The starting design is a 65-residue minibinder that lays its first strand alongside a strand of the target, a BioF2-like acetyltransferase domain-containing protein from Arenimonas maotaiensis. The structures described here, and every gain, loss or tie in binding, are computed rather than measured.

Target sequence: MDINTGTYDGYLQSLSKNRRGYIRKKQRALESEFKIESVFSKSEDVYLSVFDETFEIQKLRWGTTRPRRSHEYMQAVRDSNSELFRDSLMAFLGIRANGRLISYRLGFIHENCFYDWNTSYDPGFEKFSPGALSIAYLVEKLIDEGVHKIDFMAGYYDYKLSYSPDPRIYENKLYVLCGSSLKARFVAWYFLYGRDKAKQVYSRIRDYRLVKWIRS

Starting binder: GPRIEPIDVVVILNGDKVYASIPAKDGEILPVKRVERLSPVILRVFFFDDDEKEQVIDLDLRDAN

Predicted starting complex, target first:
């Protein structure tokens, strides 16, 4: 999605009348009932300060269908994302209502694009369409930061087999984001220069694994 | 034939550092423990699956979109 409209109002005017009206109506409804603050940050310290809140939102939305996560698992999630924030590769958007976090988005920042990676919201706010509003607040912040695009990364696939009789073939996505250094650009160039042929490649699995399939 | 379930992996190359991140369903992230570079084009990613079991997958960077 291209958001290079110069201003947030320019973005809203680029939408259909119905969609613009829907966003404005939901935003007014939420802001009339609560003191709303949006927070956008690329800071590791900010992420560490909100990590527990992001996990609580996930529990509110999915908690009745999920096992309790171990401390080791949660620490691995935090440490993995914290490393990306430390290197300025990840950004956080949070929406607070009366000081309480009600929605968030985590994404990668690369070459003027926000890659929408992880999002959740408090289901108690469903009537305000927090999914749609968090995108609107995100677009406002991204325009101010000089970010020109959002990539929604083409959805998640279901890992658990349904009892559905219909076989499904899913498209796999492997995103490679390179830094701006000459060394990183040389590595990306080496891949492109050294390979002319379309290839089918199997991700190798050791013992306990998921299978990745790439179609050319 | 067998049902093939995809996995989305984001690989970030930043200088000499290599990162990977793996989405899960329902607003979760599968934690990546480490990434090993086996060759200029092959990465080995160690992560916890949705059952909190340690898994290993090999990625070929030539297959990137």
């Amino acid at each position: 999605m291209d958001i290079n409209t110069g201003t947030y109002d320019g973005y809203l005017q680029s939408l259909s009348k119905n969609r613009r009206g829907y966003i404005r109506k939901k935003q007014r409804a939420l802001e009339s009932e609560f003191k709303i603050e949006s927070v956008f940050s690329k800071s590791e310290d900010v992420y560490l300060s909100v990590f527990d809140e992001t996990f609580e939102i996930q529990k509110l939305r999915w908690g009745t269908t999920r096992p309790r996560r171990s401390h080791e698992y949660m620490q691995a999630v935090r440490d993995s994302n914290s490393e990306l924030f430390r290197d300025s590769l990840m950004a956080f958007l949070g929406i607070r209502a009366n000081g309480r976090l009600i929605s968030y988005r985590l994404g990668f920042i690369h070459e003027n694009c926000f890659y929408d990676w992880n999002t959740s919201y408090d289901p108690g706010f469903e009537k305000f369409s927090p999914g749609a509003l968090s995108i609107a607040y995100l677009v406002e912040k991204l325009i101010d930061e000089g970010v020109h695009k959002i990539d929604f990364m083409a959805g998640y696939y279901d890992y658990k087999l349904s009892y559905s009789p219909d076989p499904r073939i899913y498209e796999n996505k492997l995103y490679v984001l390179c830094g701006s250094s000459l060394k990183a650009r040389f590595v990306a160039w080496y891949f492109l220069y050294g390979r002319d042929k379309a290839k089918q490649v199997y991700s190798r699995i050791r013992d306990y694994r998921l299978v990745k399939w790439i179609r050319s | 034939g067998p049902r093939i379930e995809p996995i989305d992996v984001v690989v970030i190359l930043n200088g000499d550092k290599v990162y990977a991140s793996i989405p899960a369903k329902d607003g979760e992230i599968l934690p990546v423990k480490r990434v090993e570079r086996l060759s200029p084009v092959i990465l080995r990613v160690f992560f916890f699956d949705d059952d909190e079991k340690e898994q290993v997958i090999d990625l070929d960077l030539r297959d990137a979109n």

Binder V9, V11 and L13 make backbone hydrogen bonds along target K173 to G179. Binder V10, I12, Y19 and S21 cover a hydrophobic patch that includes target L89, F108 and W117, while acidic binder residues face target R66 and R69. Each mutant alters the parent, the best binder so far.

## Mutant 1

S21->G/P31->D/D50->M modifies the binder, and its predicted affinity falls. No reliable pose emerges. In the parent, S21 touches target F108 and W117, P31 rests on target Y73, A76 and V77, and D50 pairs with target R69. Glycine may loosen the second strand and aspartate may suit a nonpolar surface poorly, but the effects cannot be separated.

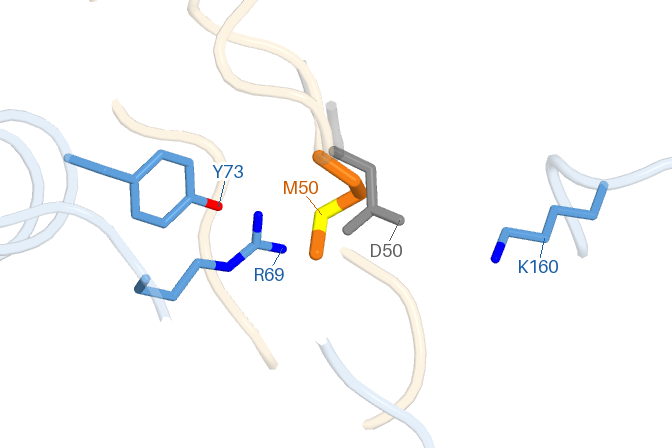
D50->M overlaid on the parent's pose near target R69, Y73 and K160, with the old side chain gray, the new one orange and target residues blue. These views use one predicted model apiece and draw its polar contacts as dashes; the text counts only contacts that most of the models share.

## Mutant 2

Introduce E5->N/V10->I/S21->D and what you get is no real shift in predicted binding. The pose moves, and binder N5 only grazes target Y170, where E5 packed. Binder I10 keeps target F108 and L177 but trades W117 and Y175 for M153. Binder D21 loses serine's hydrogen bond to target W117, which suggests that bond is dispensable.

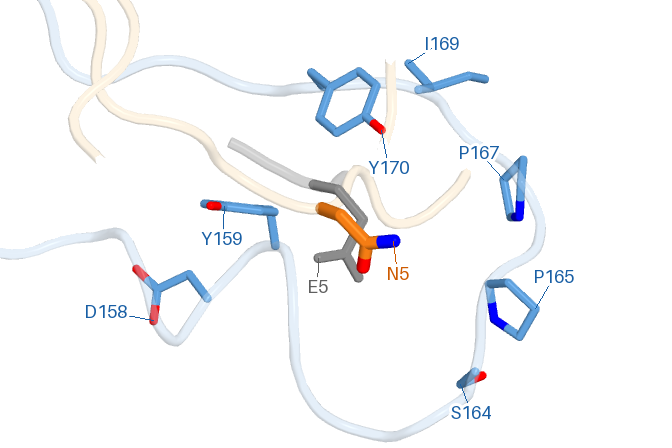
E5->N near target D158, Y159 and Y170.

## Mutant 3

With P6->F/D8->T/P23->R, the binder is predicted to bind far more avidly, and this mutant becomes the parent. In a shifted pose, binder T8 packs against target W117 and Y175, whereas D8 hardly reached the target. Binder R23 keeps proline's contact with target W117 and adds a hydrogen bond to its backbone. Binder F6 makes no lasting contact. Threonine suits strands and arginine supplies hydrogen-bond donors, so both may help, though neither is tested alone.

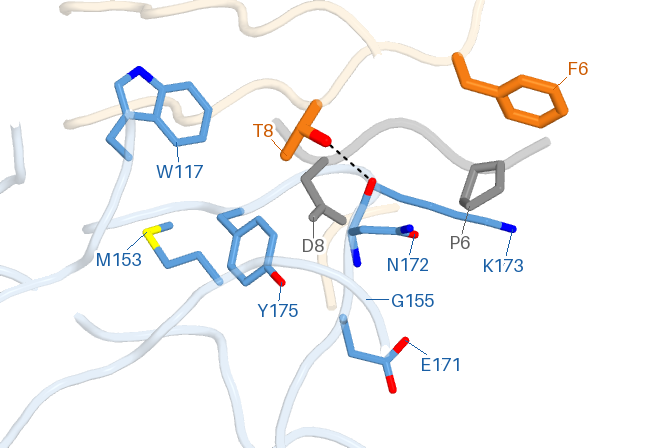
D8->T and P6->F near target W117, E171, K173 and Y175.

## Mutant 4

S21->A/E28->D alters the binder, and its modelled affinity holds steady. Binder A21 still sits against target F108 and W117, without the hydrogen bond. The shorter binder D28 keeps the salt bridge to target R66 and gives up target R69 and Y73, but picks up target W62, which may compensate.

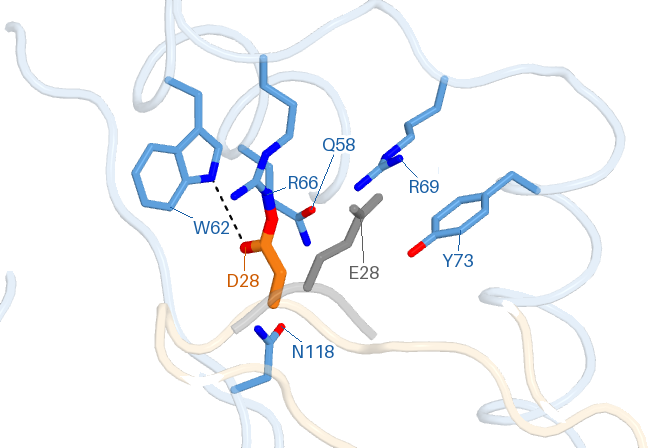
E28->D among target W62, R66, R69 and Y73.

## Mutant 5

Introduce V10->H/P40->D/F48->N and the result is a predicted decline in binding. Binder H10 loses target W117 and L177 while gaining M153, and binder D40 loses proline's contact with target F191. Binder N48 retains only Y73 of the target helix surface that phenylalanine covered. Each mutation makes a packing residue more polar, a plausible shared cause.

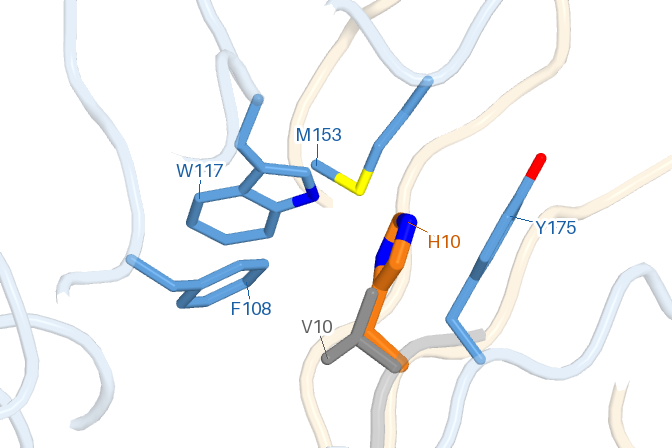
V10->H near target F108, W117, M153 and Y175, with the parent overlaid on the new pose.

## Mutant 6

With V11->L/D63->I/A64->K, the binder is expected to bind much as before. Although the pose shifts, binder L11 preserves valine's backbone bonds to target Y175 and L177. Binder position 63 stays out of steady contact, and binder K64 gives up alanine's packing on target L174 and V176 at no evident net cost.

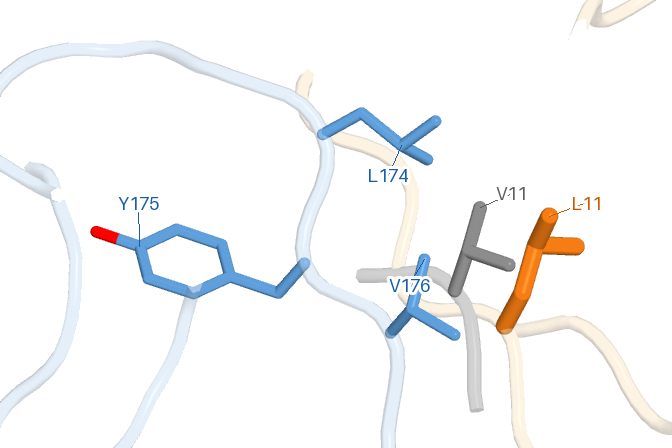
V11->L beside target L174, Y175 and V176.

## Mutant 7

After I29->L/F48->L/N65->R, computed affinity holds steady. Binder L29 packs against target W117 and N118 as isoleucine does, and its backbone bonds to target Y73. Binder L48 keeps target Y73 but loses E72 and A76, and binder R65 drops the backbone pairing with target L174. Leucine seems an adequate hydrophobic substitute at both sites.

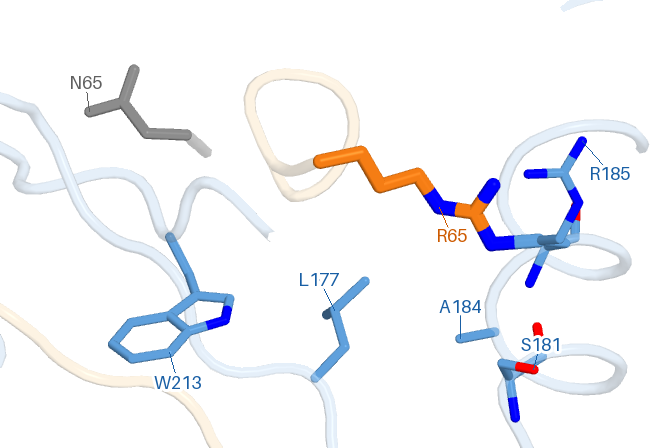
N65->R near target L177, R185 and W213, with the parent overlaid on the new pose.

## Mutant 8

Introduce K25->E/V41->T/N65->Q and predicted binding stays level. Binder E25 only brushes the target, where lysine had no steady contact. Binder T41, shaped like valine, still meets target F191, and binder Q65 keeps the backbone bond to target L174 while adding contact with K173.

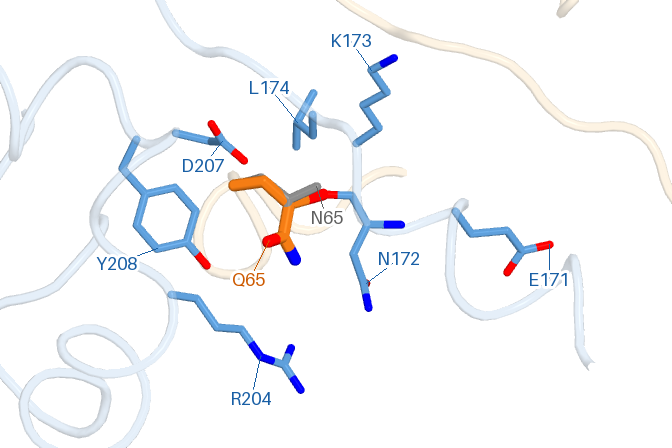
N65->Q near target K173, L174 and R204.

## Mutant 9

With T8->D/R23->Y/G27->Q, the binder is predicted to bind far less avidly. The complex has no dependable pose. The mutations replace binder T8 and R23, both lying against target W117, and binder G27, whose backbone bonds to target N118. Removing the residues gained in mutant 3 may explain the drop, but the loop may also need glycine's flexibility.

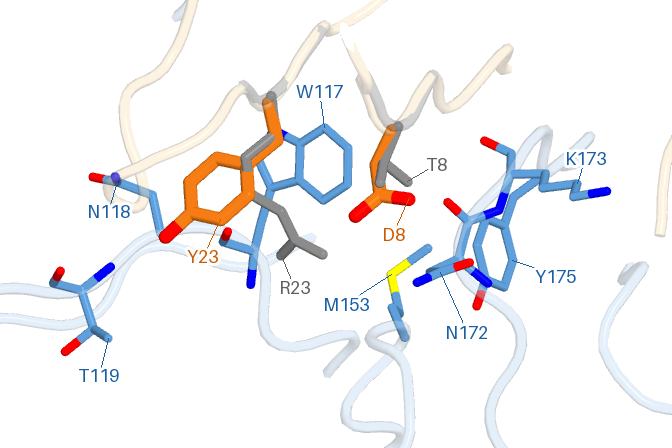
T8->D and R23->Y overlaid on the parent's pose near target W117, N118 and Y175.

## Mutant 10

R23->W/I29->W modifies the binder, and its modelled affinity falls sharply. Binder W23 touches target W117 but lacks arginine's hydrogen bond to that backbone. Binder W29 extends to target V77 and N81, while binder S21 loses its bond to target W117. Two bulky rings may crowd this site despite the added contact.

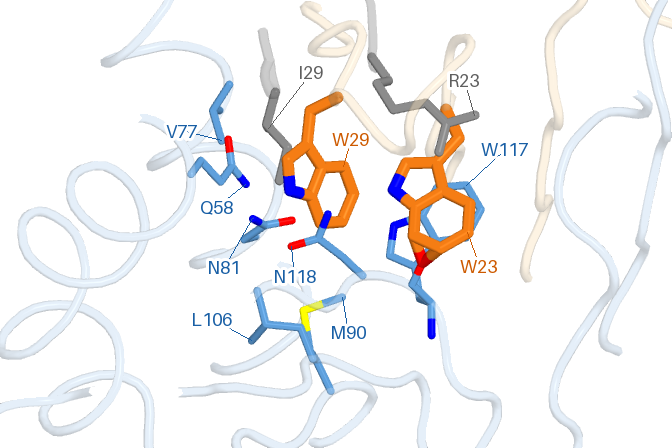
I29->W and R23->W near target V77, N81, W117 and N118.

## Mutant 11

Introduce E52->D/D63->S and what you get is a decline in computed binding. Binder D52 still bonds to target S70 and touches Y73, but loses glutamate's salt bridge to target R69 and its bond to the S70 backbone. Binder S63 scarcely meets the target, so the shorter reach at position 52 is the likelier cause.

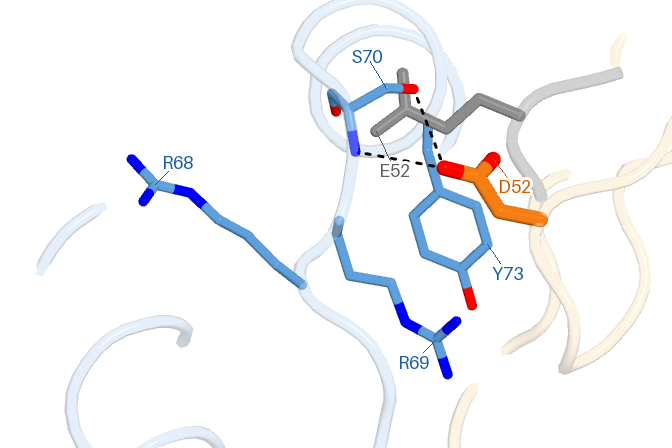
E52->D beside target R69, S70 and Y73.

## Mutant 12

With N14->E/K17->Y/E52->D, the binder is expected to bind much less avidly. Binder D52 loses the same contacts as before, and binder Y17 gives up lysine's salt bridge to target D87. Binder E14 remains marginal, like the asparagine it replaces. Losing charge pairs in two separate regions may explain why this drop is larger than mutant 11's.

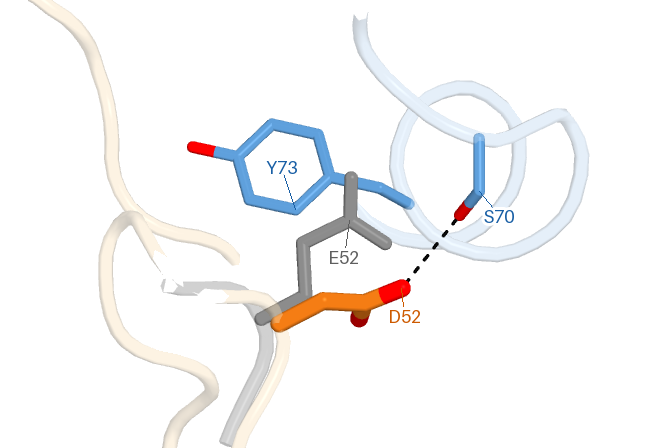
E52->D beside target S70 and Y73, with the parent overlaid on the new pose.

## Mutant 13

Through R23->W/D50->Q/N65->K, the binder's predicted affinity falls. Binder W23 reaches target M153 but again lacks the bond to the W117 backbone, and in the shifted pose binder T8 and V10 lose target W117. Binder Q50 keeps its backbone bond to target R69, while binder K65 comes away from target L174. Disturbed packing around target W117 is a plausible cause.

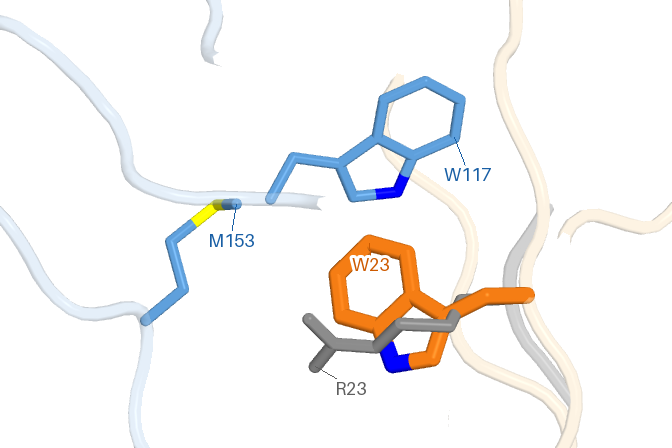
R23->W near target W117 and M153, with the parent overlaid on the new pose.

## Mutant 14

Introduce V9->M/D60->E and modelled binding shows no real change. The pose shifts, but binder M9 keeps the backbone bonds to target K173 and Y175 and the packing on L174. Binder position 60 remains peripheral. Like position 11, position 9 appears to work mainly through its backbone.

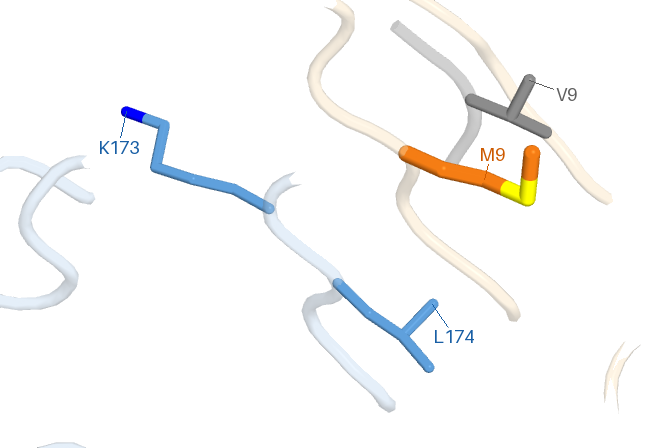
V9->M beside target K173 and L174.

## Mutant 15

With I29->W/D50->E/N65->Y, the binder is predicted to bind less avidly. Binder W29 reaches target F55, Q58, V77 and L106 but leaves W117, and as the pose shifts binder F48 loses target Y73. Binder E50 keeps its backbone bond to target R69, while binder Y65 loses the one to target L174. Tryptophan may again be too large for position 29.

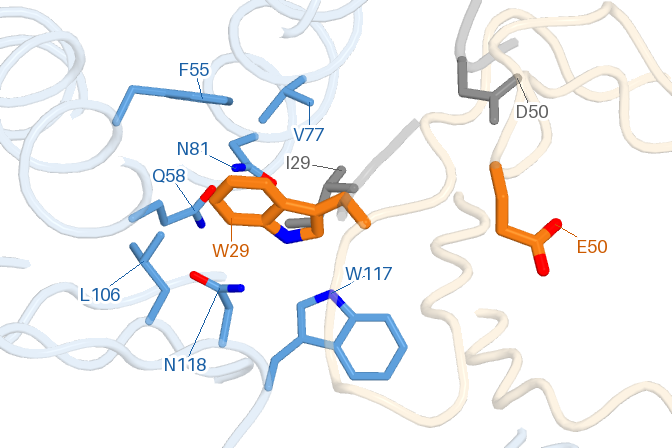
I29->W and D50->E, with target F55, Q58, V77, L106 and W117.

## Mutant 16

After V10->T/I29->V/D49->Q, computed affinity falls. The pose shifts, and binder T8 and T10 both lose target W117. Binder V29 keeps isoleucine's contacts and adds target V77, and binder Q49 gains a backbone bond to target R69. Since isoleucine at position 10 also left target W117 without a net penalty, threonine's polarity is a better suspect than that lost contact.

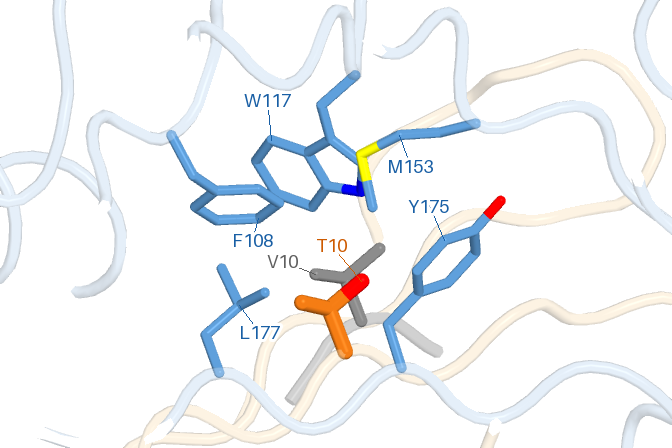
V10->T near target F108, W117, M153, Y175 and L177.

## Mutant 17

Introduce V32->F/V41->A and what you get is essentially unchanged predicted binding. Binder F32 settles against target S80, which valine only skims, while the smaller binder A41 nearly lets go of target F191. Binder F48 also loses some packing, so gains and losses may cancel.

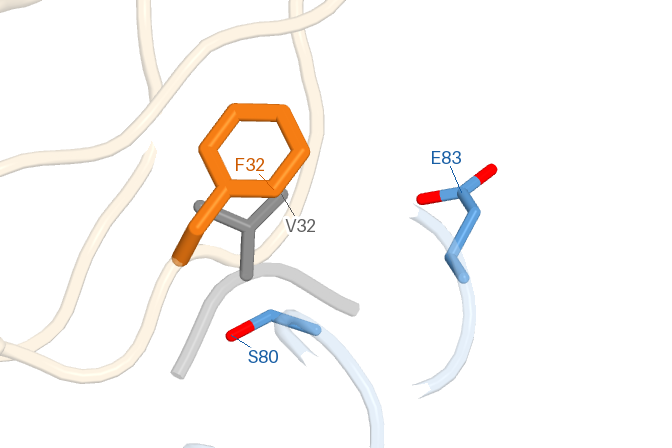
V32->F beside target S80 and E83.

## Mutant 18

With I4->Y/S21->A, the binder is expected to bind more avidly, and both mutations are kept. Binder Y4, like isoleucine, has no lasting target contact, and binder A21 packs against target F108 and W117 without serine's hydrogen bond. Elsewhere, binder R23 adds a bond to the target D116 backbone, and binder R62 no longer sets its charge against target R195. Because A21 also appears in the neutral mutant 4, these contacts do not settle where the gain comes from.

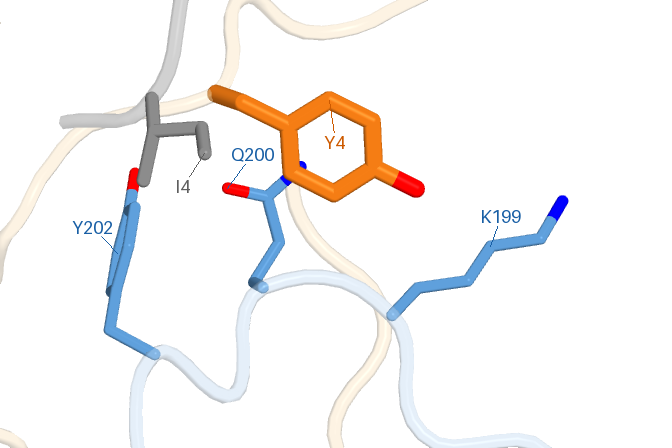
I4->Y with target K199, Q200 and Y202.

## The resulting design

Mutant 18 is the best overall. It carries I4->Y/P6->F/D8->T/S21->A/P23->R, has a confidently modelled interface, and is predicted to bind far better than the starting design.

Final binder: GPRYEFITVVVILNGDKVYAAIRAKDGEILPVKRVERLSPVILRVFFFDDDEKEQVIDLDLRDAN

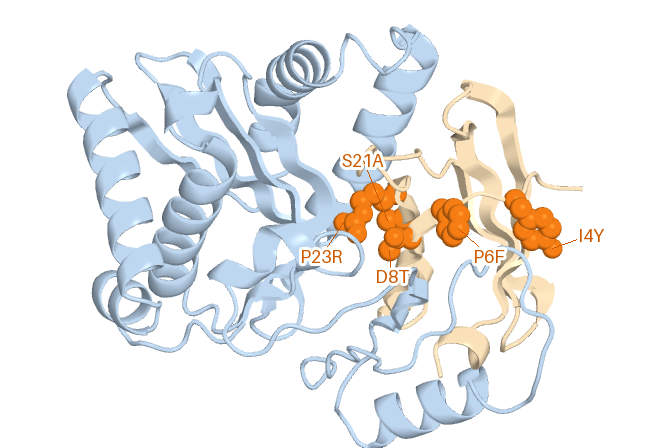
The whole final complex, with the target pale blue, the binder pale orange and side chains that differ from the start as orange spheres.

The predictions favor a binder strand paired with target K173 to L177, with some freedom of side chain at binder positions 9 and 11. Around target F108, W117 and Y175, they favor threonine at binder position 8, valine or isoleucine at 10, a small residue such as alanine at 21, arginine at 23, and isoleucine or leucine at 29. Binder I12 and Y19, never varied, extend that patch toward target L89.

At the edges, the favored binder keeps K17 against target D87, an acid at 28 against target R66, a full-length glutamate at 52 against target R69 and S70, and nonpolar residues at 31 and 48 against target Y73. The predictions argue against polar residues at binder position 10, aromatics at 23, tryptophan at 29 and aspartate at 52, though each was tried only alongside other mutations.